The target is a bacterial Pleckstrin homology domain-containing protein.

Target sequence: MAYVKYKELTKYFNFNKEIEIKELPKYVLDYVNDNEKIYKAYKTKRDKAVFTDKRMILFDVSVLSTVKKIHIIPYKSISTAAISFKPTKSSIFISFDSGYQMRLDFINQNADSKTELRKLYSKIMDSIL

Starting nanobody (both chains numbered sequentially): QVQLVESGGGLVQAGGSLTLSCVASGRIALIRTNGWFRQAPGKEREFVAAISWFDGSTNYADSVKGRFTISRDDAKNTVYLQMNSLKPEETAVYYCAAGSNYDASSDLGDYDYWGQGTQVTVSS

Predicted complex (target, then binder):
């Protein structure tokens, strides 16, 4: 089933830490349009992730890899979503119109970061209506 | 880079109202928060109000709470400051500011981009 492949990709994109817009390198910012608004940015296991007002952008750049993948996921492609909270880990589960599925795992979670994640989830959900 | 242009300043009688506008252009992706600051002659620039583009949260200086309202229009990349019940001591140059900070901060140092300012004069 094709959406099982997104579950495999999700395991590589653990969201370790929220980072400031000022910490984003030029190659990341080059994928964000001048008038596009950045909601949140994260350091992930694979590189960086950016959530804007229109899409999420997942950067899969390894120091030792010659292959660089940049996944652009428009919020309009999302059919349904769910969020779960565990003591130190939260997850967002996404089903796409294509039938593909994705899980975003947010680690090192505490009460403050869960509150911020809930706000981000709400913004994303507003965009799929 | 981000450019900020204020407008709407002028002369108003005490107890009157005025609306300031600030239009942002350039790399809007670099900002997340807008603020209004003001500076009277010979005084330090002081915080008035701020708004976050992410969650819409606001912050106001105690001296303006209940009389001033900050708001934004995302489609126009514009932030507004509605000023009601104006007092003569609020005569100052009003500056629009923008920064990448998440919180609607009252700290001047959190704002990287500034407008040229618009004069507000409140006559007694």
């Amino acid at each position: 089933m094709a959406y099982v492949k997104y579950k495999e990709l999700t395991k590589y994109f653990n969201f370790n830490k929220e980072i400031e817009i000022k910490e984003l390198p030029k190659y990341v910012l080059d994928y964000v349009n001048d008038n596009e608004k950045i909601y949140k940015a994260y350091k992930t296991k694979r590189d960086k992730a950016v959530f804007t007002d229109k899409r999420m952008i997942l950067f899969d750049v390894s120091v030792l890899s010659t292959v660089k993948k940049i996944h652009i996921i428009p919020y309009k492609s999302i059919s349904t979503a769910a969020i779960s909270f565990k003591p130190t880990k939260s997850s967002i589960f996404i089903s796409f119109d294509s039938g593909y599925q994705m899980r975003l795992d947010f680690i090192n979670q505490n009460a403050d970061s869960k509150t911020e994640l809930r706000k981000l989830y709400s913004k994303i959900m507003d965009s799929i209506l | 880079q981000v450019q900020l242009v204020e407008s709407g300043g002028g002369l108003v009688q005490a107890g009157g109202s005025l609306t300031l506008s600030c239009v942002a252009s350039g790399r809007i992706a670099l900002i997340r928060t807008n603020g209004w600051f003001r500076q009277a002659p010979g005084k330090e620039r002081e915080f008035v109000a701020a708004i976050s583009w992410f969650d819409g949260s606001t912050n106001y200086a105690d001296s303006v709470k209940g009389r001033f309202t900050i708001s934004r229009d995302d489609a126009k990349n514009t932030v507004y400051l509605q000023m009601n019940s104006l007092k003569p001591e609020e005569t100052a140059v009003y500056y629009c500011a923008a920064g990448s900070n998440y919180d609607a901060s009252s700290d001047l140092g959190d704002y990287d981009y500034w407008g040229q300012g618009t004069q507000v004069t409140v006559s007694s």

Every structure and binding outcome described here was computed, not measured.

## Candidate 1

R32M/N101S replaced a CDR1 arginine that formed a salt bridge with target E20, packed on I21 and hydrogen-bonded to Y39's backbone. N101, in CDR3, had no steady contact. Predicted affinity fell sharply, and no reliable pose remained. Methionine cannot make polar contacts like arginine's, which may have mattered.

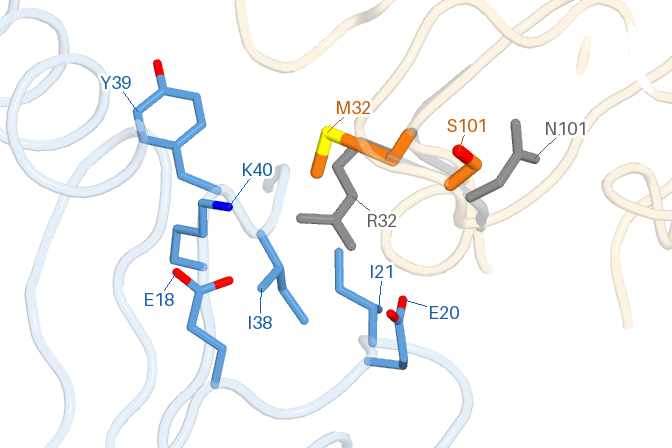
R32M/N101S near target E20, I21 and Y39, with old side chains gray, new ones orange and target residues blue. Only one of the repeated predictions is pictured each time, with dashes for its possible hydrogen bonds; some don't hold up in repeat predictions, and the text doesn't count them.

## Candidate 2

S100K/Y102F changed two CDR3 residues: S100 rested against target I21, while Y102 hydrogen-bonded to E116 and K119. Modelled binding deteriorated badly, leaving the placement uncertain. Lysine beside target K22 could have been repelled, and phenylalanine lacks tyrosine's hydrogen-bonding hydroxyl.

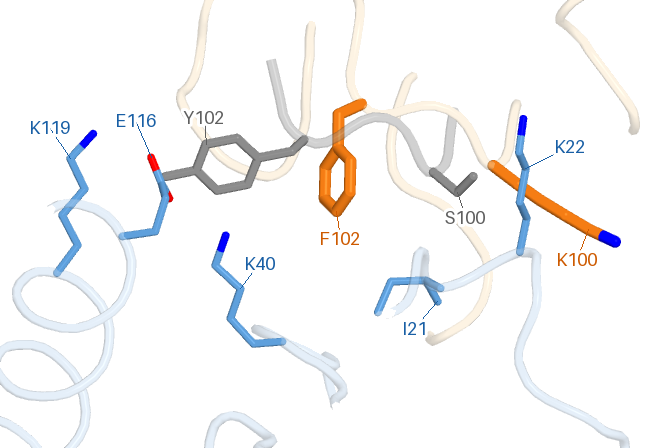
S100K/Y102F with target I21, K22, E116 and K119.

## Candidate 3

S100M/Y102W altered the same contacts with target I21, E116 and K119. Against the parent, still the starting design, it lost heavily on predicted affinity. No convincing complex emerged, perhaps because both side chains had grown.

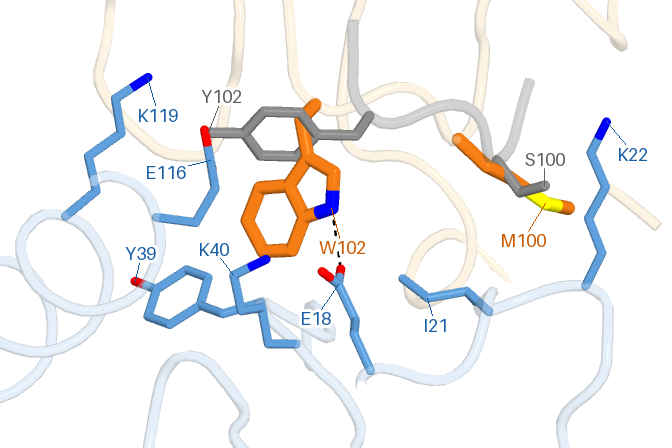
S100M/Y102W with target I21, E116 and K119.

## Candidate 4

In A29V/D112P, the CDR1 alanine had packed on target I38 and shared a backbone hydrogen bond with D34. D112, in CDR3, had paired with target K22. Predicted affinity fell.

Valine added contacts with target V32 and E36, but proline gave up the salt bridge, and binder R27 and R32 lost hydrogen bonds to the target backbone. The branched valine may have nudged CDR1 out of position.

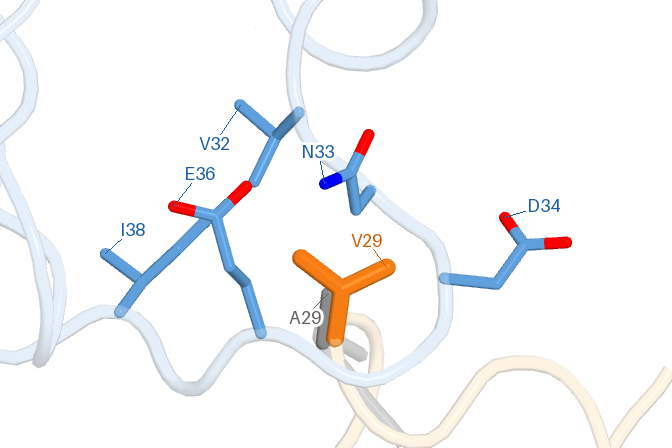
A29V with target V32, D34, E36 and I38.

## Candidate 5

R32K/D55Y changed the arginine facing target E20 and a CDR2 aspartate that formed a salt bridge with target K119. Computed binding deteriorated severely, with no dependable pose. Lysine kept the positive charge at 32, but that did not rescue a pair in which tyrosine removed the negative charge facing K119.

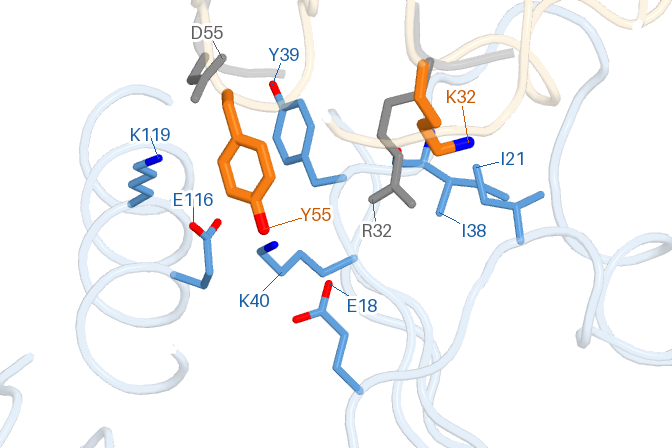
R32K/D55Y overlaid on the parent's pose, with target I21, Y39 and K119.

## Candidate 6

G26N/A29K fell within CDR1, where G26 grazed target D34 and N35, and A29 lay against D34 and I38. The variant lost by a wide margin on predicted affinity and could not be placed confidently. A long lysine may not fit where the backbones meet, and losing glycine could restrict the loop.

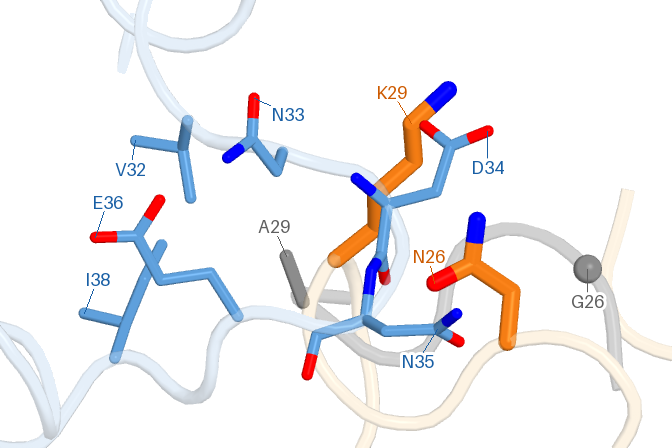
G26N/A29K overlaid on the parent's pose, with target D34, N35 and I38.

## Candidate 7

G26H/F54I paired that lightly touching glycine with CDR2's F54, which nestled among target Y39, K40, K119, L120 and K123. Expected affinity dropped steeply, and the pose became unreliable. Isoleucine is hydrophobic too, but probably cannot cover this patch as a flat ring does. The histidine may also have contributed.

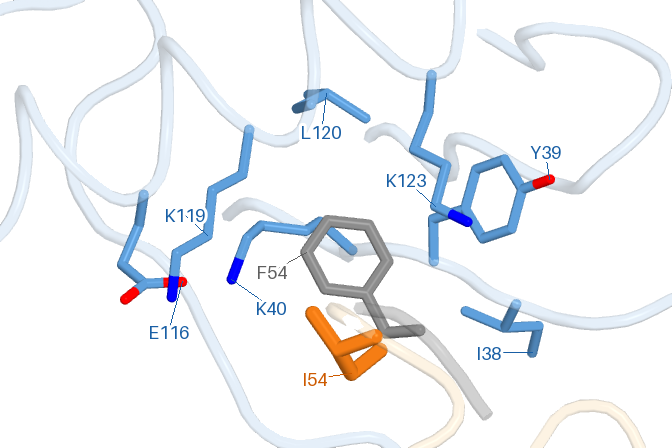
F54I overlaid on the parent's pose, with target Y39, K40, K119, L120 and K123.

## Candidate 8

F54Y/S100Y put tyrosines in place of that phenylalanine and the serine against target I21. Modelled binding deteriorated greatly, with no settled arrangement. The hydroxyl at 54 may have been hard to bury, or the ring at 100 too large.

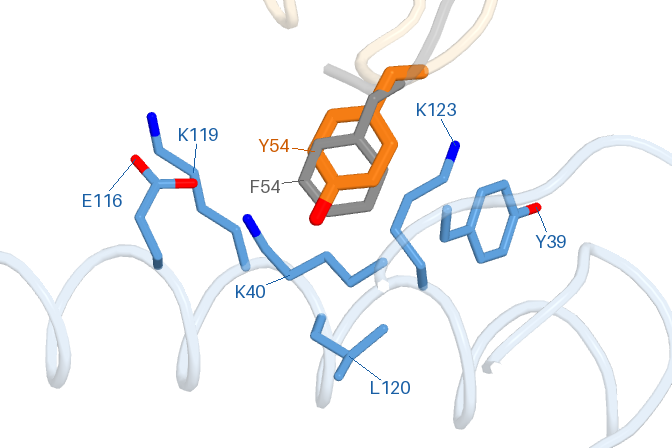
F54Y with target Y39, K119, L120 and K123.

## Candidate 9

R32Q/S52R replaced the arginine that bridged to target E20 and sat close to the similarly charged K40, plus a CDR2 serine without steady contacts. It won decisively on predicted affinity and became the parent.

Q32 still packed on target I21 and now hydrogen-bonded to I38's backbone. R52 formed a salt bridge with target E116, despite lying near K40 and K119. Binder Y102 gained a hydrogen bond to target E18, while D112 lost its bridge to K22. Moving the positive charge plausibly suited this surface, though neither substitution was tested alone.

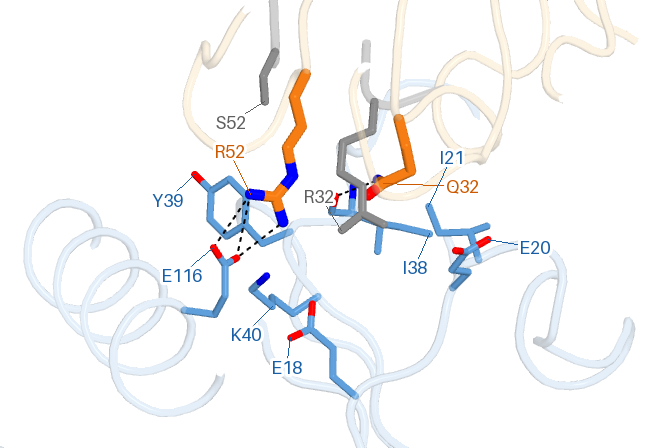
R32Q/S52R with target E20, I21, I38, K40 and E116.

## Candidate 10

D55N/Y102F removed the charge paired with target K119 and the hydroxyl of a tyrosine now hydrogen-bonded to target E18, K40 and E116. Predicted affinity fell.

N55 hydrogen-bonded to target E116, and F102 packed along E18, I19 and E20. Binder R52 gained a salt bridge with E18, but these contacts apparently did not make up for the lost polar ones.

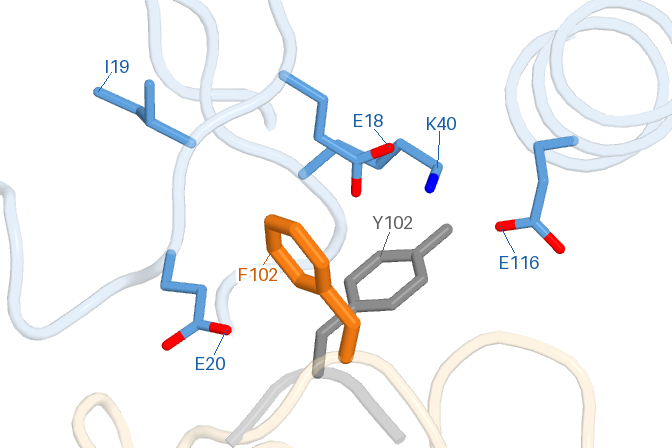
Y102F with target E18, I19, E20, K40 and E116.

## Candidate 11

In R27L/Q32W, CDR1's R27 had formed a salt bridge with target D34 and a hydrogen bond to L29's backbone, while Q32 touched I21 and I38. Computed binding deteriorated drastically, and no trustworthy pose was found. Leucine can make neither of arginine's bonds, and tryptophan may have crowded I21.

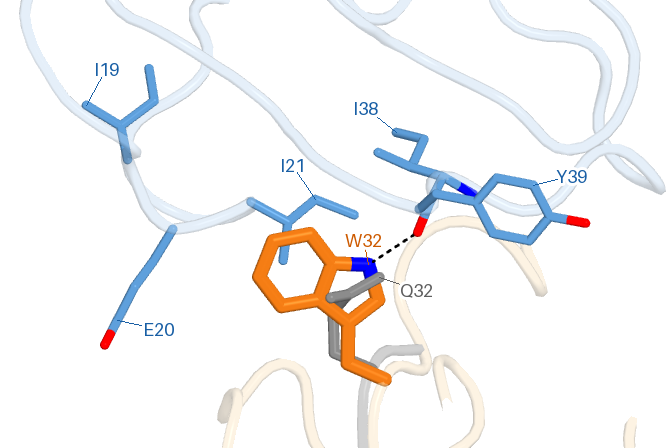
Q32W with target I21 and I38.

## Candidate 12

Y102S/D107G shortened two CDR3 residues: the tyrosine bonded to target E18, K40 and E116, and an aspartate with no steady contact. The variant won on predicted affinity and was carried forward.

S102 only brushed target E20, and G107 had no lasting contact, so the contacts do not explain the gain. They do suggest that the tyrosine's hydrogen bonds were dispensable here.

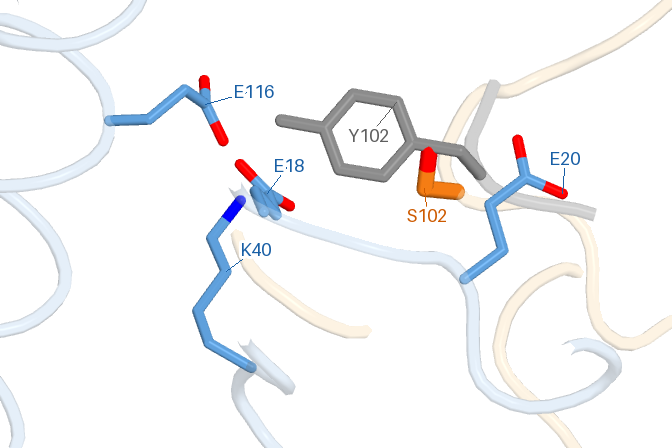
Y102S with target E18, E20, K40 and E116.

## Candidate 13

L30R/S100P changed a CDR1 leucine that grazed target I21 and a serine now only skimming E20, I21 and K22. Expected affinity fell.

R30 packed on target I21 and L29 and hydrogen-bonded to L24's backbone, while P100 rested on K22. However, binder A29 lost its backbone bond to target D34, and R27 lost its bond to target L29. The new contacts seem to have come at the cost of CDR1's existing ones.

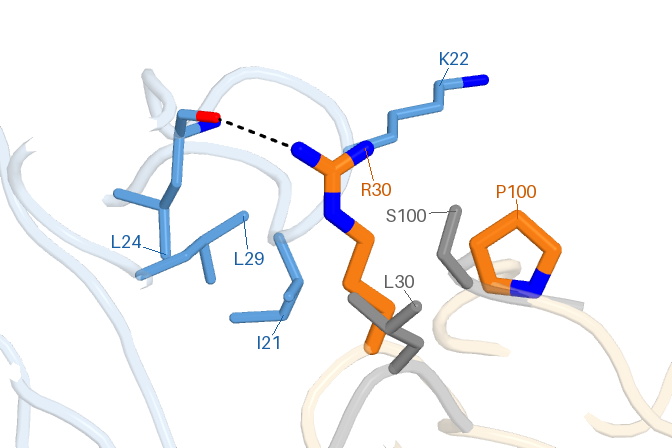
L30R/S100P with target I21, K22, L24 and L29.

## Candidate 14

A29S/N101S changed the alanine against target D34 and I38 and an asparagine that just reached E20. Modelled binding remained comparable, and the parent was kept.

S29 preserved the backbone bond to D34 but no longer packed on I38, and S101 still brushed E20. Serine was probably small enough to leave the backbones paired.

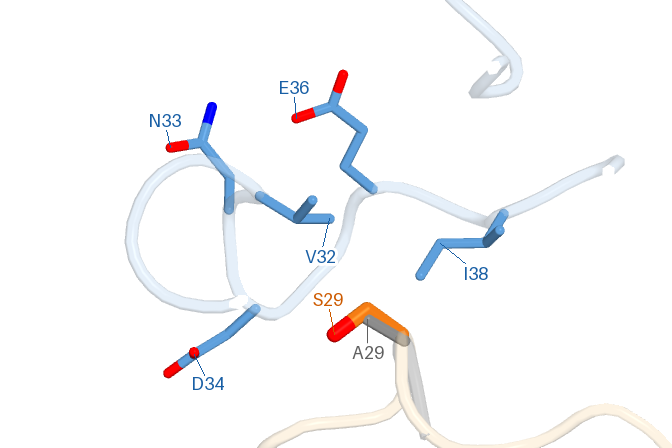
A29S with target D34 and I38.

## Candidate 15

F54N/S100V replaced the ring among target Y39, L120 and the neighboring lysines, along with the serine near I21. It lost heavily on predicted affinity, and its placement was uncertain. A small, polar asparagine likely left that hydrophobic patch uncovered, though valine may share the blame.

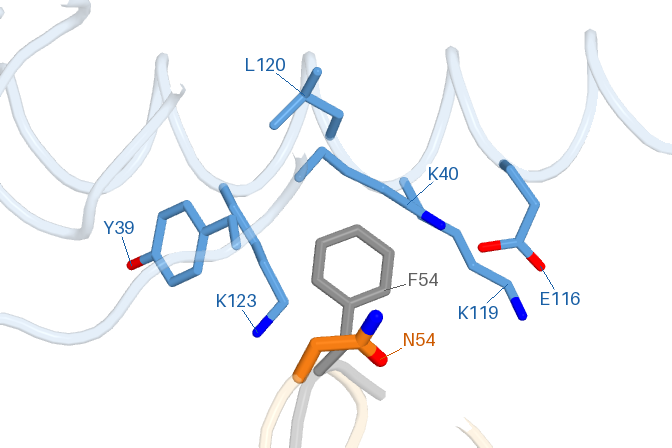
F54N with target Y39, K40, K119, L120 and K123.

## Candidate 16

R52W/D55H replaced the CDR2 residues that formed salt bridges with target E116 and K119, respectively. Predicted affinity fell sharply.

W52 hardly reached target K40 and E116, and H55 simply packed on K119. Both bridges were gone, suggesting that this spot rewards complementary charges more than aromatic bulk.

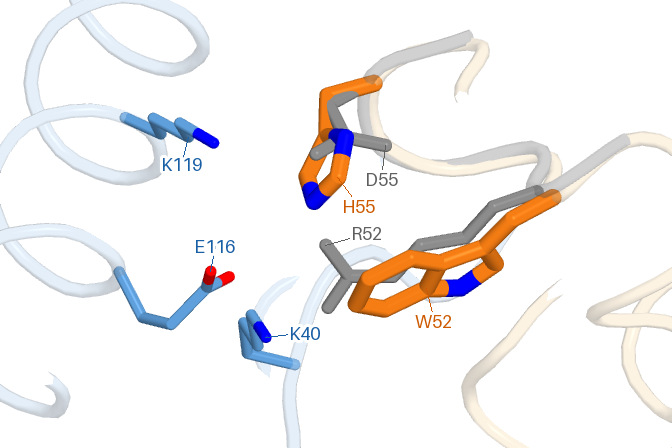
R52W/D55H with target K40, E116 and K119.

## Candidate 17

L30V/Q32N trimmed two CDR1 residues beside target I21: the leucine grazed it, while the glutamine packed on it and hydrogen-bonded to I38's backbone. Computed binding improved, making this the new parent.

V30 still grazed I21, and N32 kept the packing without the hydrogen bond. Shorter side chains may let the loop sit more comfortably, but the contacts show no clear cause.

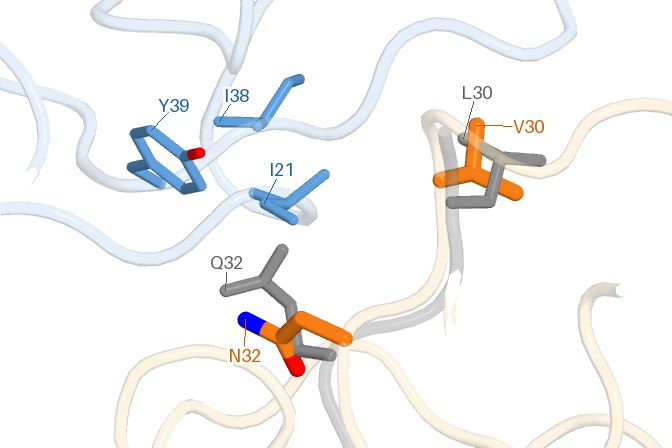
L30V/Q32N with target I21 and I38.

## Candidate 18

I28W/F54G changed a CDR1 isoleucine that packed on target N35 and K37 and paired backbones with D34, plus the phenylalanine against Y39 and L120. The variant lost badly on predicted affinity, with no credible pose. Glycine offers nothing to fill the ring's place, and tryptophan may have disturbed CDR1.

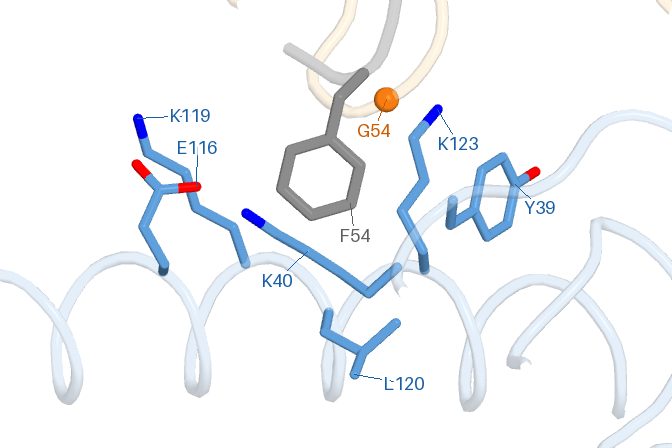
F54G with target Y39, K40, K119, L120 and K123.

## The overall best

Candidate 17 finished best, differing from the start by L30V/R32N/S52R/Y102S/D107G. It was predicted to bind far better than the starting design, with a confidently modelled interface.

Final sequence: QVQLVESGGGLVQAGGSLTLSCVASGRIAVINTNGWFRQAPGKEREFVAAIRWFDGSTNYADSVKGRFTISRDDAKNTVYLQMNSLKPEETAVYYCAAGSNSDASSGLGDYDYWGQGTQVTVSS

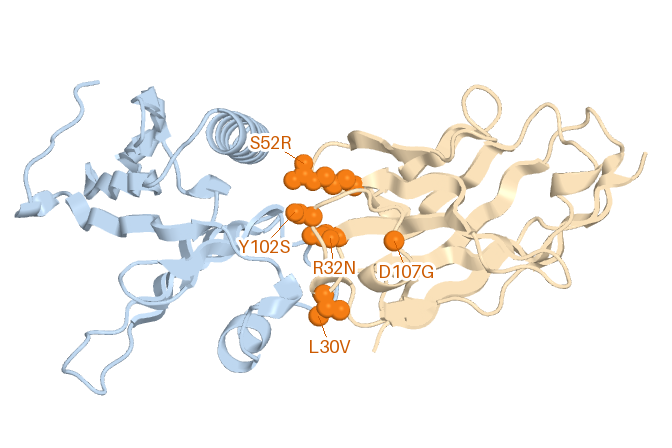
The final complex, with the target pale blue, the binder pale orange and side chains that differ from the start as orange spheres.

## What this target wants

The predictions favor a CDR1 that lies close against the target's D34 loop. Binder R27 supplies a salt bridge to D34, while I28 and A29 bond to its backbone. Small residues suit binder position 29, and a compact valine at 30 with a neutral asparagine at 32 did best beside target I21.

In CDR2, they favor phenylalanine at 54, among target Y39, K40, K119, L120 and K123. Nearby, positive R52 pairs with target E116 and negative D55 with K119. Binder W53 and the framework's D74 and N77 engage target K37. CDR3 contributes lightly, through S100 against target I21 and N101 bonded to K22, and did well with serine at 102.

The predictions argue against replacing F54, removing CDR2's charges, enlarging S100 or adding bulk to CDR1. Because substitutions always came in pairs, these lessons are inferences, strongest at binder positions 54 and 100, where several different replacements all appeared in losing candidates.